# Fitting a nanobody to an oyster butyrophilin-like protein

The site on butyrophilin-like protein 1 from oysters (Ostreidae) poses a mixed chemical problem. Aromatic and aliphatic side chains share its strands and loops with glutamates, histidines and a lysine, so a binder has to cover greasy surface without leaving polar groups buried and unpaired.

Target sequence: MTDDGTFAWIIIAAVSLWWKLDSNGAVYAEGITQKLVDSGSQEVLECFIKNNKSEAKLIRWVKYSGMFPILIFQQMQHYPEFIKDGYLGRVRLVNQSSLELSDIRSSDEGLYECSITHTDGGKEELTHVHLKVKGNS

Starting nanobody: QVQLVESGGGLVQPGGSLRLSCAASRSLSSFFRTGWYRQAPGKERESVASHFIFGRTNYADSVKGRFTISRDNAKNTVYLQMNSLKPEDTAVYYCTTVDLKTVEQSWGQGTQVTVSS

This is the structural model for those sequences.
């Protein structure tokens, strides 16, 4: 087997592995959870606390609007939670840090980021969820 | 559609250095994430380094302190500086991007890095 033949096989195999699709046919982005939902439905955007050695001080959910992170939900210890106006009555935390979003609208589609900051000052935990609403074009 | 063109791979002795480049056909500000993955023969691909929008970076434990991801926004180019290379770093290295709006991931064709005494 020549170097050219070996290299060609490696490239072909790697390309084949990278075109994985989720169950709904969307192109898979490594490390980003994909959620495809119907308008008007309810869904949980999962975000789990992995550092169990210290308390979560701050849980934030942002949605990216182009380059800009827009704060959707925030809970800081000892403070009232923040909820952005367009989400009032439609979001709450479940399972400590996951965001339950109800009455889903086309405008909710986008990339969401959960960040968890701990009292020990360690590196924040980040989780990304892509919410796609069926029929949104 | 984004086009990604990697360069800078090659053969190097253990302890050597290489710098990989990835030229993107669009502004780097349009990507939520840019990064490098690698795949050695017979192994699953793995993330090596990622550069997120607004400057956060992540590295695989096996490369921390030896590899550095960086960007030149004016040239739409992502770099991977690889120092203190080991035979275990031998792999095809792939540039990748995640689009900020669509969250679709794109891949380059890869560049071979071979670390051999």
């Amino acid at each position: 087997m020549t170097d050219d033949g070996t290299f060609a096989w490696i490239i072909i195999a790697a390309v084949s592995l990278w075109w994985k699709l989720d169950s709904n046919g969307a192109v898979y982005a490594e490390g980003i959870t994909q959620k495809l939902v119907d308008s008007g439905s309810q869904e949980v955007l999962e975000c789990f606390i992995k550092n169990n050695k210290s308390e979560a001080k701050l849980i934030r959910w942002v949605k990216y609007s182009g380059m800009f992170p827009i704060l959707i939900f925030q809970q800081m210890q000892h403070y009232p939670e923040f909820i952005k106006d367009g989400y009032l009555g439609r979001v709450r935390l479940v399972n400590q840090s996951s965001l339950e979003l109800s009455d889903i609208r086309s405008s909710d589609e986008g990339l969401y980021e959960c960040s968890i900051t701990h009292t020990d000052g360690g590196k924040e935990e980040l989780t990304h969820v892509h919410l796609k609403v069926k029929g949104n074009s | 559609q984004v086009q990604l063109v990697e360069s800078g791979g090659g053969l190097v002795q253990p302890g050597g250095s290489l710098r990989l480049s990835c030229a993107a056909s669009r502004s780097l500000s349009s990507f939520f994430r840019t990064g490098w993955y690698r795949q050695a023969p017979g192994k699953e691909r793995e993330s090596v380094a990622s550069h997120f929008i607004f400057g956060r970076t992540n590295y695989a434990d096996s490369v921390k302190g030896r590899f550095t991801i960086s960007r030149d926004n004016a040239k739409n180019t992502v770099y991977l500086q690889m120092n203190s290379l080991k035979p275990e770093d031998t792999a095809v290295y792939y540039c990748t991007t995640v689009d900020l709006k669509t969250v679709e991931q794109s891949w380059g064709q890869g560049t071979q890095v071979t670390v051999s005494s």

Residues are numbered sequentially along each chain, not by an antibody scheme, and CDR1 to CDR3 are the nanobody's binding loops. Every structure and every change in binding here is computed rather than measured.

## 1. T34->V/Q105->E

Problem: What do a valine in CDR1 and a glutamate in CDR3 do together?

Solution: Predicted affinity decreases, and the start remains the running best. Binder T34 has no stable contact, while Q105 rests on target A29 and hydrogen-bonds to the backbone of target E30. An acid beside E30 may be repelled, but the candidate cannot be placed reliably and neither mutation is tested alone.

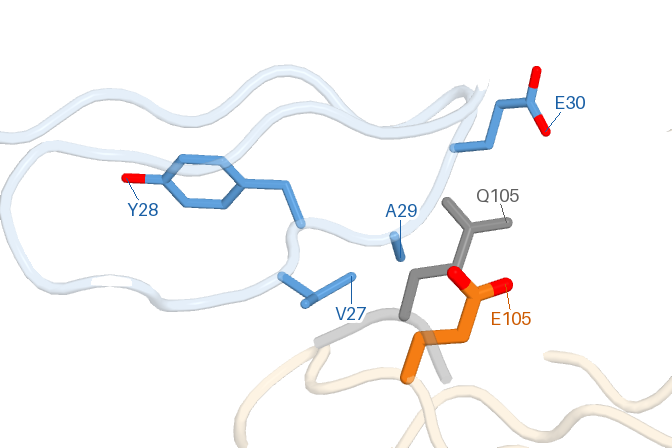
Q105->E near target V27 to E30, with the old side chain gray, the new one orange and target residues blue. Only one of the repeated predictions is pictured each time, with dashes for its possible hydrogen bonds; the text follows the consensus of the predictions, so the two can differ.

## 2. T102->I

Problem: Does a greasier side chain at this CDR3 position matter?

Solution: The prediction is essentially unchanged, so the mutation is set aside. Threonine and isoleucine both merely graze target H130.

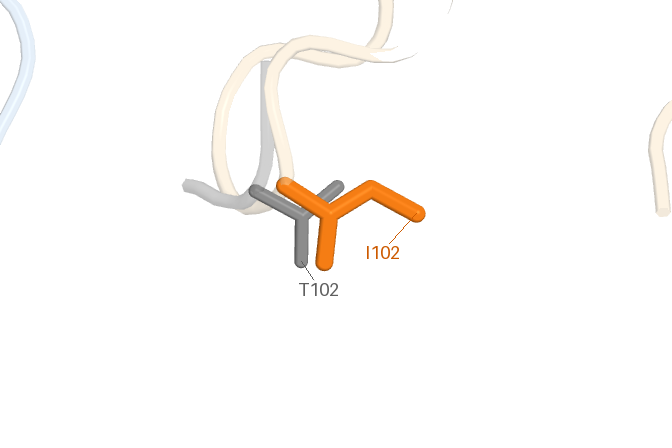
T102->I, with no target residue near enough to draw.

## 3. F52->L

Problem: What happens when a CDR2 aromatic ring becomes leucine?

Solution: This candidate comes out ahead in the prediction and becomes the running best. Binder F52 lies against target H128, whereas leucine only brushes L126 and H128. Meanwhile, the backbone of binder T57 gains a hydrogen bond to target K123, so the smaller side chain may let the loop settle differently.

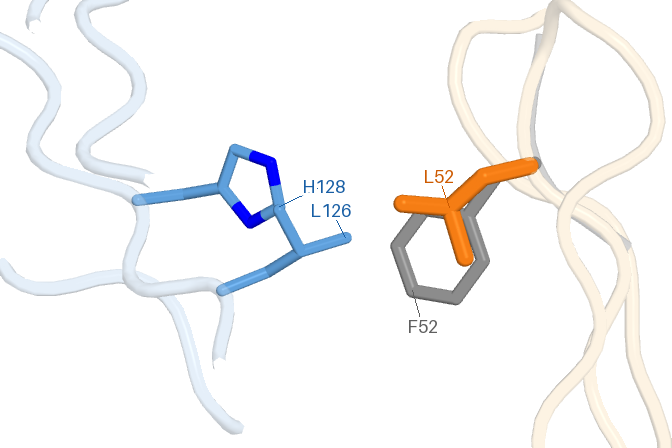
F52->L beside target L126 and H128.

## 4. N58->D

Problem: How does CDR2 respond to an acid in place of an amide?

Solution: Predicted affinity holds level, and N58 stays. The asparagine hydrogen-bonds to target K123. Aspartate could in principle pair with that lysine's charge, but here it hardly reaches it.

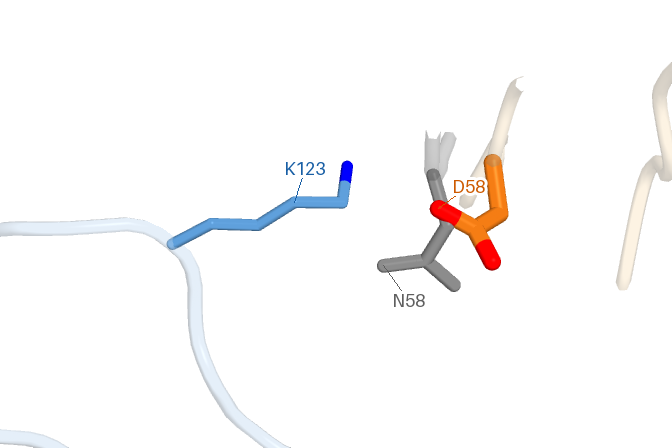
N58->D beside target K123.

## 5. S29->F

Problem: What does a bulky ring do at this CDR1 position?

Solution: It makes no clear difference to the prediction and is not kept. Binder S29 skims target M67, while phenylalanine finds no lasting partner.

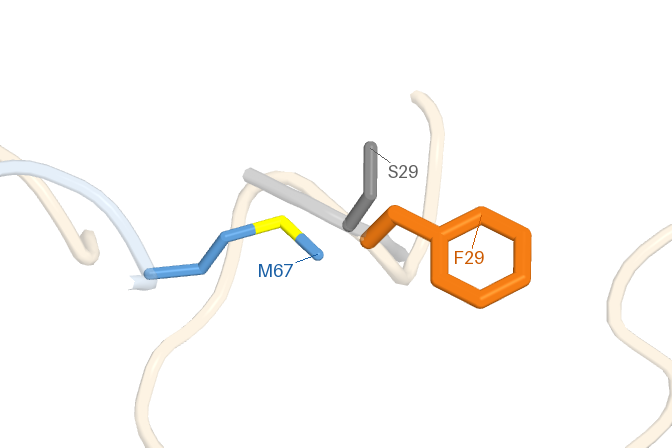
S29->F near target M67.

## 6. R56->K/V98->A

Problem: What follows from shortening one side chain in CDR2 and another in CDR3?

Solution: Predicted affinity decreases sharply, and both are dropped. Binder R56 forms salt bridges with target E113 and E124, hydrogen-bonds to Y64 and leans on L126, while binder V98 covers target A29. Lysine keeps the charge but lacks arginine's broad hydrogen-bonding head, and alanine offers less surface. Either loss could matter, and no dependable pose emerges.

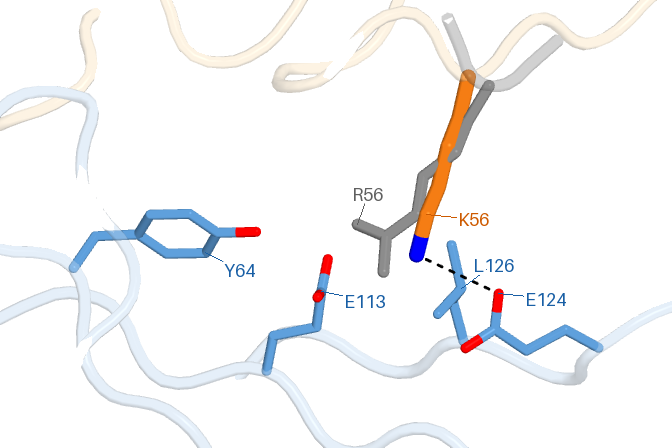
R56->K among target Y64, E113, E124 and L126.

## 7. S29->G

Problem: What if this CDR1 side chain is removed altogether?

Solution: The candidate ties with the running best in the prediction, so serine stays. Glycine gives up only a faint touch on target M67, which apparently contributes little.

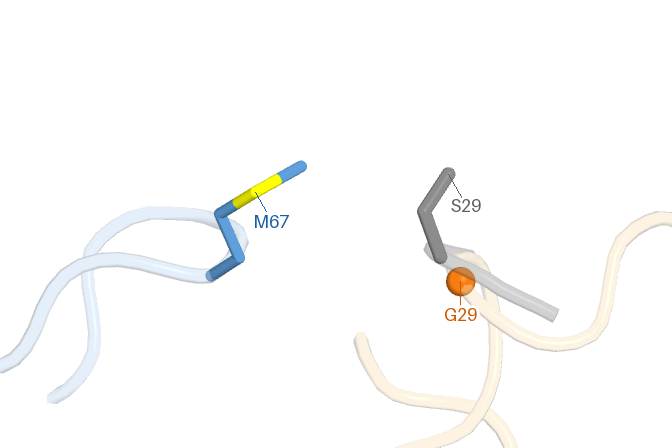
S29->G near target M67.

## 8. R33->Y/N58->I

Problem: How do tyrosine in CDR1 and isoleucine in CDR2 fare?

Solution: The pair comes out far behind in the prediction and is discarded. Binder R33 hydrogen-bonds to the backbone of target E30, and binder N58 to target K123. Isoleucine's side chain cannot hydrogen-bond and tyrosine has a different reach, so both links may be lost, though the new pose is too uncertain to tell.

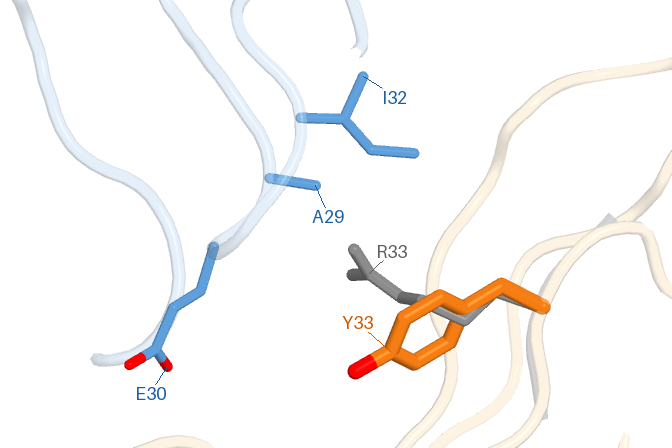
R33->Y near target A29, E30 and I32.

## 9. L100->F/T102->I

Problem: What comes of adding hydrophobic bulk to CDR3?

Solution: Predicted affinity increases, and both mutations enter the running best. Just before the change, binder L100 sits against target G66 and M67. Phenylalanine covers these and Y64 too, plausibly because a flat ring suits this patch. Binder position 102 still only grazes target H130. Since T102->I was neutral on the starting design, F100 is the likelier contributor.

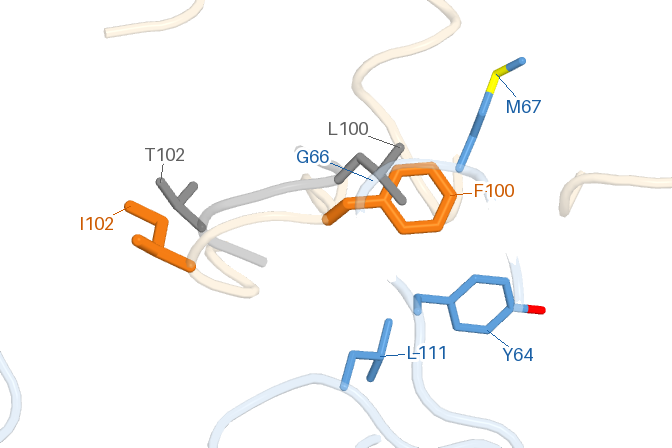
L100->F/T102->I with target Y64, G66, M67 and L111.

## 10. R33->K/L52->Y/F54->Y/I102->R

Problem: What is the effect of two tyrosines and two basic substitutions across all three loops?

Solution: This set comes out behind in the prediction and is not carried forward. Binder Y52 packs against target H128, and Y54 keeps its contact with target P69 while adding a hydrogen bond to the M67 backbone. However, binder K33 loses arginine's bond to the backbone of target E30, and R102 only skims target A26 and H130. The lost bond, or the return of a ring at 52, may outweigh the added contacts.

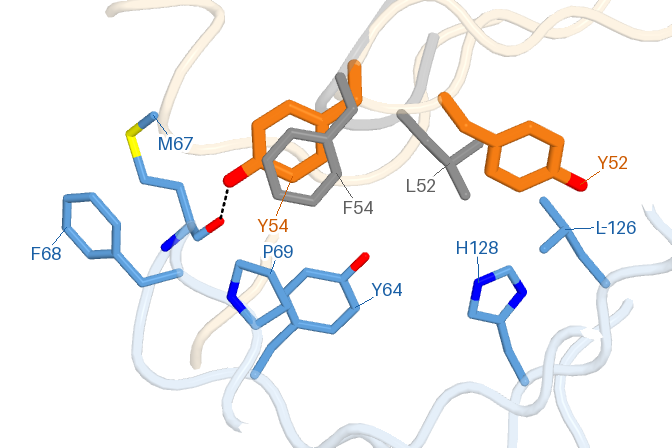
F54->Y and L52->Y with target Y64, M67, P69, L126 and H128.

## 11. S29->F

Problem: Does this phenylalanine behave differently now that CDR3 has changed?

Solution: Again predicted affinity barely moves, and S29 remains. This time the ring does rest on target M67, but an extra contact need not bring a net gain.

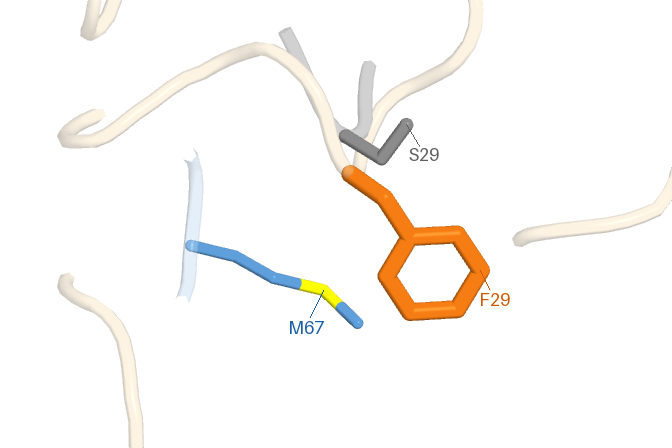
S29->F beside target M67.

## 12. R33->N/L52->Q/I102->Y/Q105->W

Problem: What happens with amides in CDR1 and CDR2 and large aromatics in CDR3?

Solution: A large decrease in predicted affinity leaves the running best in place. Binder L52 and I102 make only marginal contacts, but R33 and Q105 both hydrogen-bond to the backbone of target E30. Asparagine may be too short and tryptophan too bulky to take over, although no trustworthy pose confirms this.

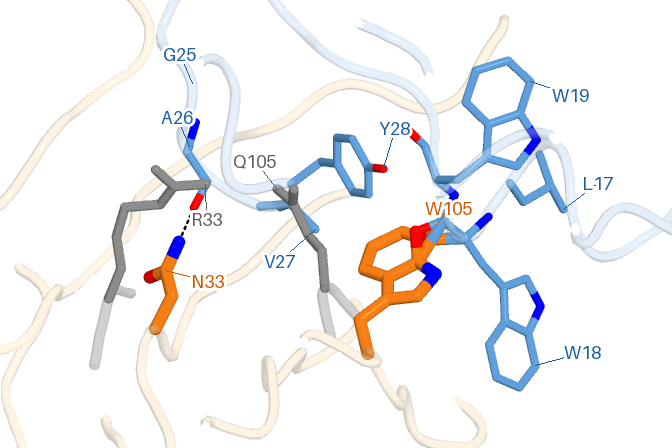
Q105->W and R33->N with target L17 to W19 and G25 to Y28.

## 13. R33->Q/R56->Q

Problem: How does glutamine perform in place of arginine in CDR1 and CDR2?

Solution: The candidate falls far behind in the prediction, so both arginines stay. Glutamine is neutral and shorter: it cannot reproduce binder R56's salt bridges to target E113 and E124, and may not reach the E30 backbone from binder position 33. Without a settled pose or single mutants, the two effects cannot be separated.

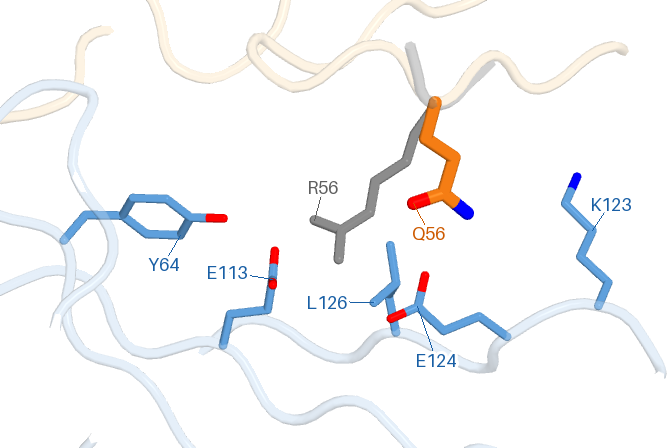
R56->Q laid onto the earlier pose, with target Y64, E113, K123, E124 and L126.

## 14. R33->F/E104->R

Problem: What do a ring in CDR1 and a charge reversal in CDR3 bring?

Solution: Predicted affinity decreases steeply, and neither is kept. Binder E104 scarcely meets target V27, whereas phenylalanine cannot supply R33's hydrogen bond to target E30. That points toward binder position 33, but the placement is unreliable and the charge reversal may also count.

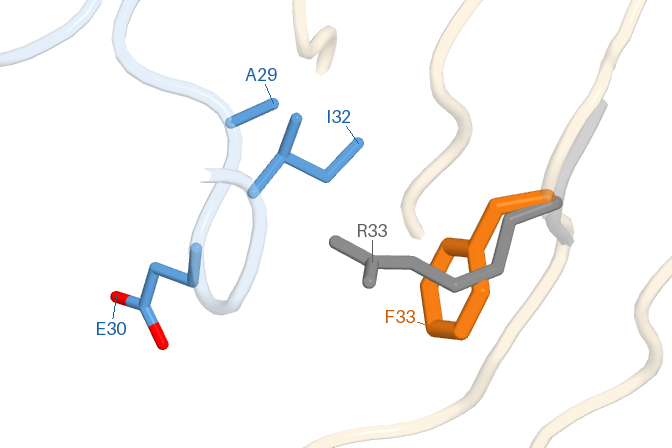
R33->F laid onto the earlier pose, with target A29, E30 and I32.

## 15. S29->G/F32->E/I53->L/F100->S

Problem: What if phenylalanines in CDR1 and CDR3 turn polar, alongside two milder swaps?

Solution: The prediction puts this candidate far behind, and it is dropped. Binder F32 nestles against target I32, Y64, L111 and H128, while binder I53 and F100 both cover target Y64 and M67. Glutamate and serine probably dismantle this hydrophobic cluster, though no clear pose forms and no single mutation can be blamed.

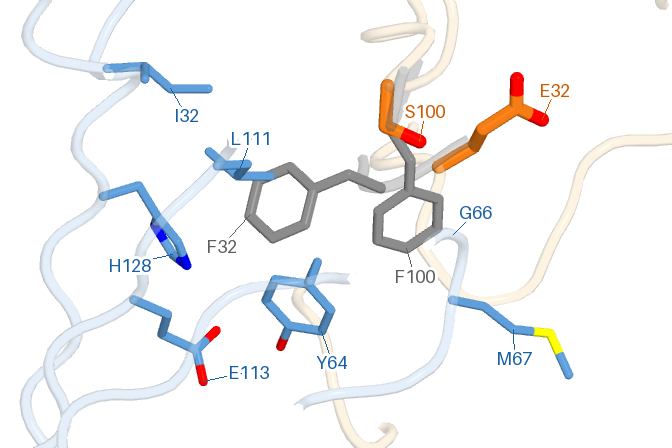
F100->S and F32->E laid onto the earlier pose, around target I32, Y64, M67, L111 and H128.

## 16. S30->I/T34->V/F54->S/N58->D

Problem: How does a greasier CDR1 combine with a more polar CDR2?

Solution: Predicted affinity increases, and all four mutations join the running best. Binder positions 30 and 34 have no persistent target contact before or after, and S54 gives up the ring's contact with target P69. Binder D58 now forms a salt bridge with target K123. Binder R56 loses its bridge to target E113, hydrogen-bonds to the E124 backbone and lies against K123, where D58 may offset the like charges. N58->D alone changed little in candidate 4, so the gain seems to depend on context.

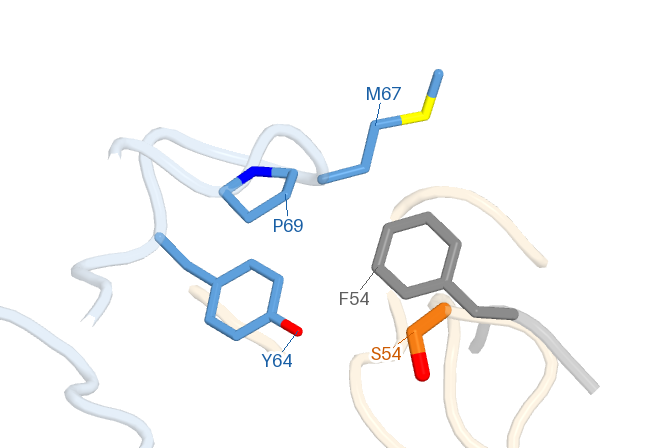
F54->S near target Y64, M67 and P69.

## 17. S54->P

Problem: What does proline do within CDR2?

Solution: It comes out behind in the prediction, so serine stays. Neither residue holds a target contact, yet binder R56 regains its bridge to target E113 and loses its contacts with K123 and the E124 backbone. Proline's constrained backbone may reshape the loop and so redirect the arginine.

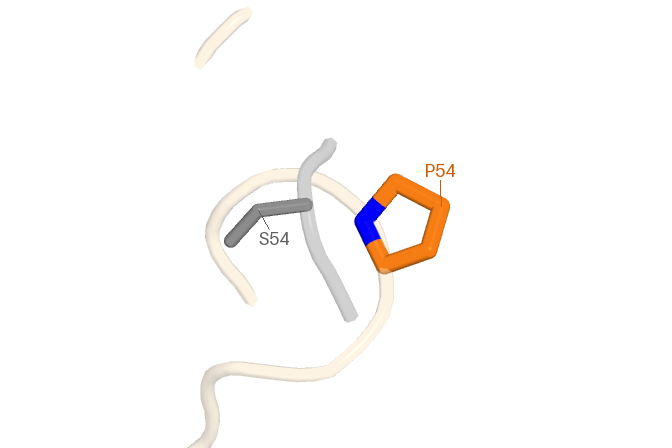
S54->P, with the old binder laid onto the new pose and no target residue near enough to draw.

## What this target wants from a binder

The overall best is candidate 16, which comes out far ahead of the start in the prediction and has a confidently modelled interface. It carries S30->I/T34->V/F52->L/F54->S/N58->D/L100->F/T102->I.

Final sequence: QVQLVESGGGLVQPGGSLRLSCAASRSLSIFFRVGWYRQAPGKERESVASHLISGRTDYADSVKGRFTISRDNAKNTVYLQMNSLKPEDTAVYYCTTVDFKIVEQSWGQGTQVTVSS

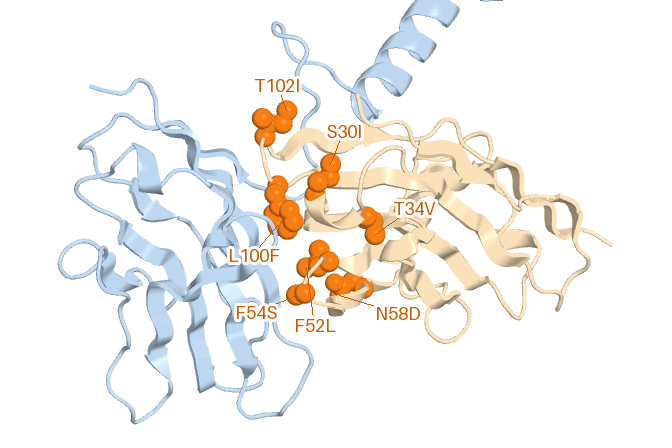
The final complex, with the target pale blue, the binder pale orange and side chains that differ from the start as orange spheres.

The predictions favor hydrophobic cover around target Y64, supplied by aromatic rings at binder positions 32 and 100 and by I53. Binder V103 extends that cover over target I32 and H130, while binder V98, E104 and W107 rest on target A29, V27 and W19 respectively.

They also favor polar partners for target E30: binder R33 and Q105 bond to its backbone, framework Y37 adds a hydrogen bond, and framework R45 a salt bridge. Every candidate replacing R33 or Q105 falls behind, though always with other mutations present. Around target K123, the preferred CDR2 combines arginine at 56, the T57 backbone and aspartate at 58, with leucine rather than phenylalanine at 52.

Binder position 29 appears tolerant, and 102 accepts threonine or isoleucine. The predictions argue against proline at 54, and against combinations that shorten R33 or R56 or put polar residues in the aromatic cluster.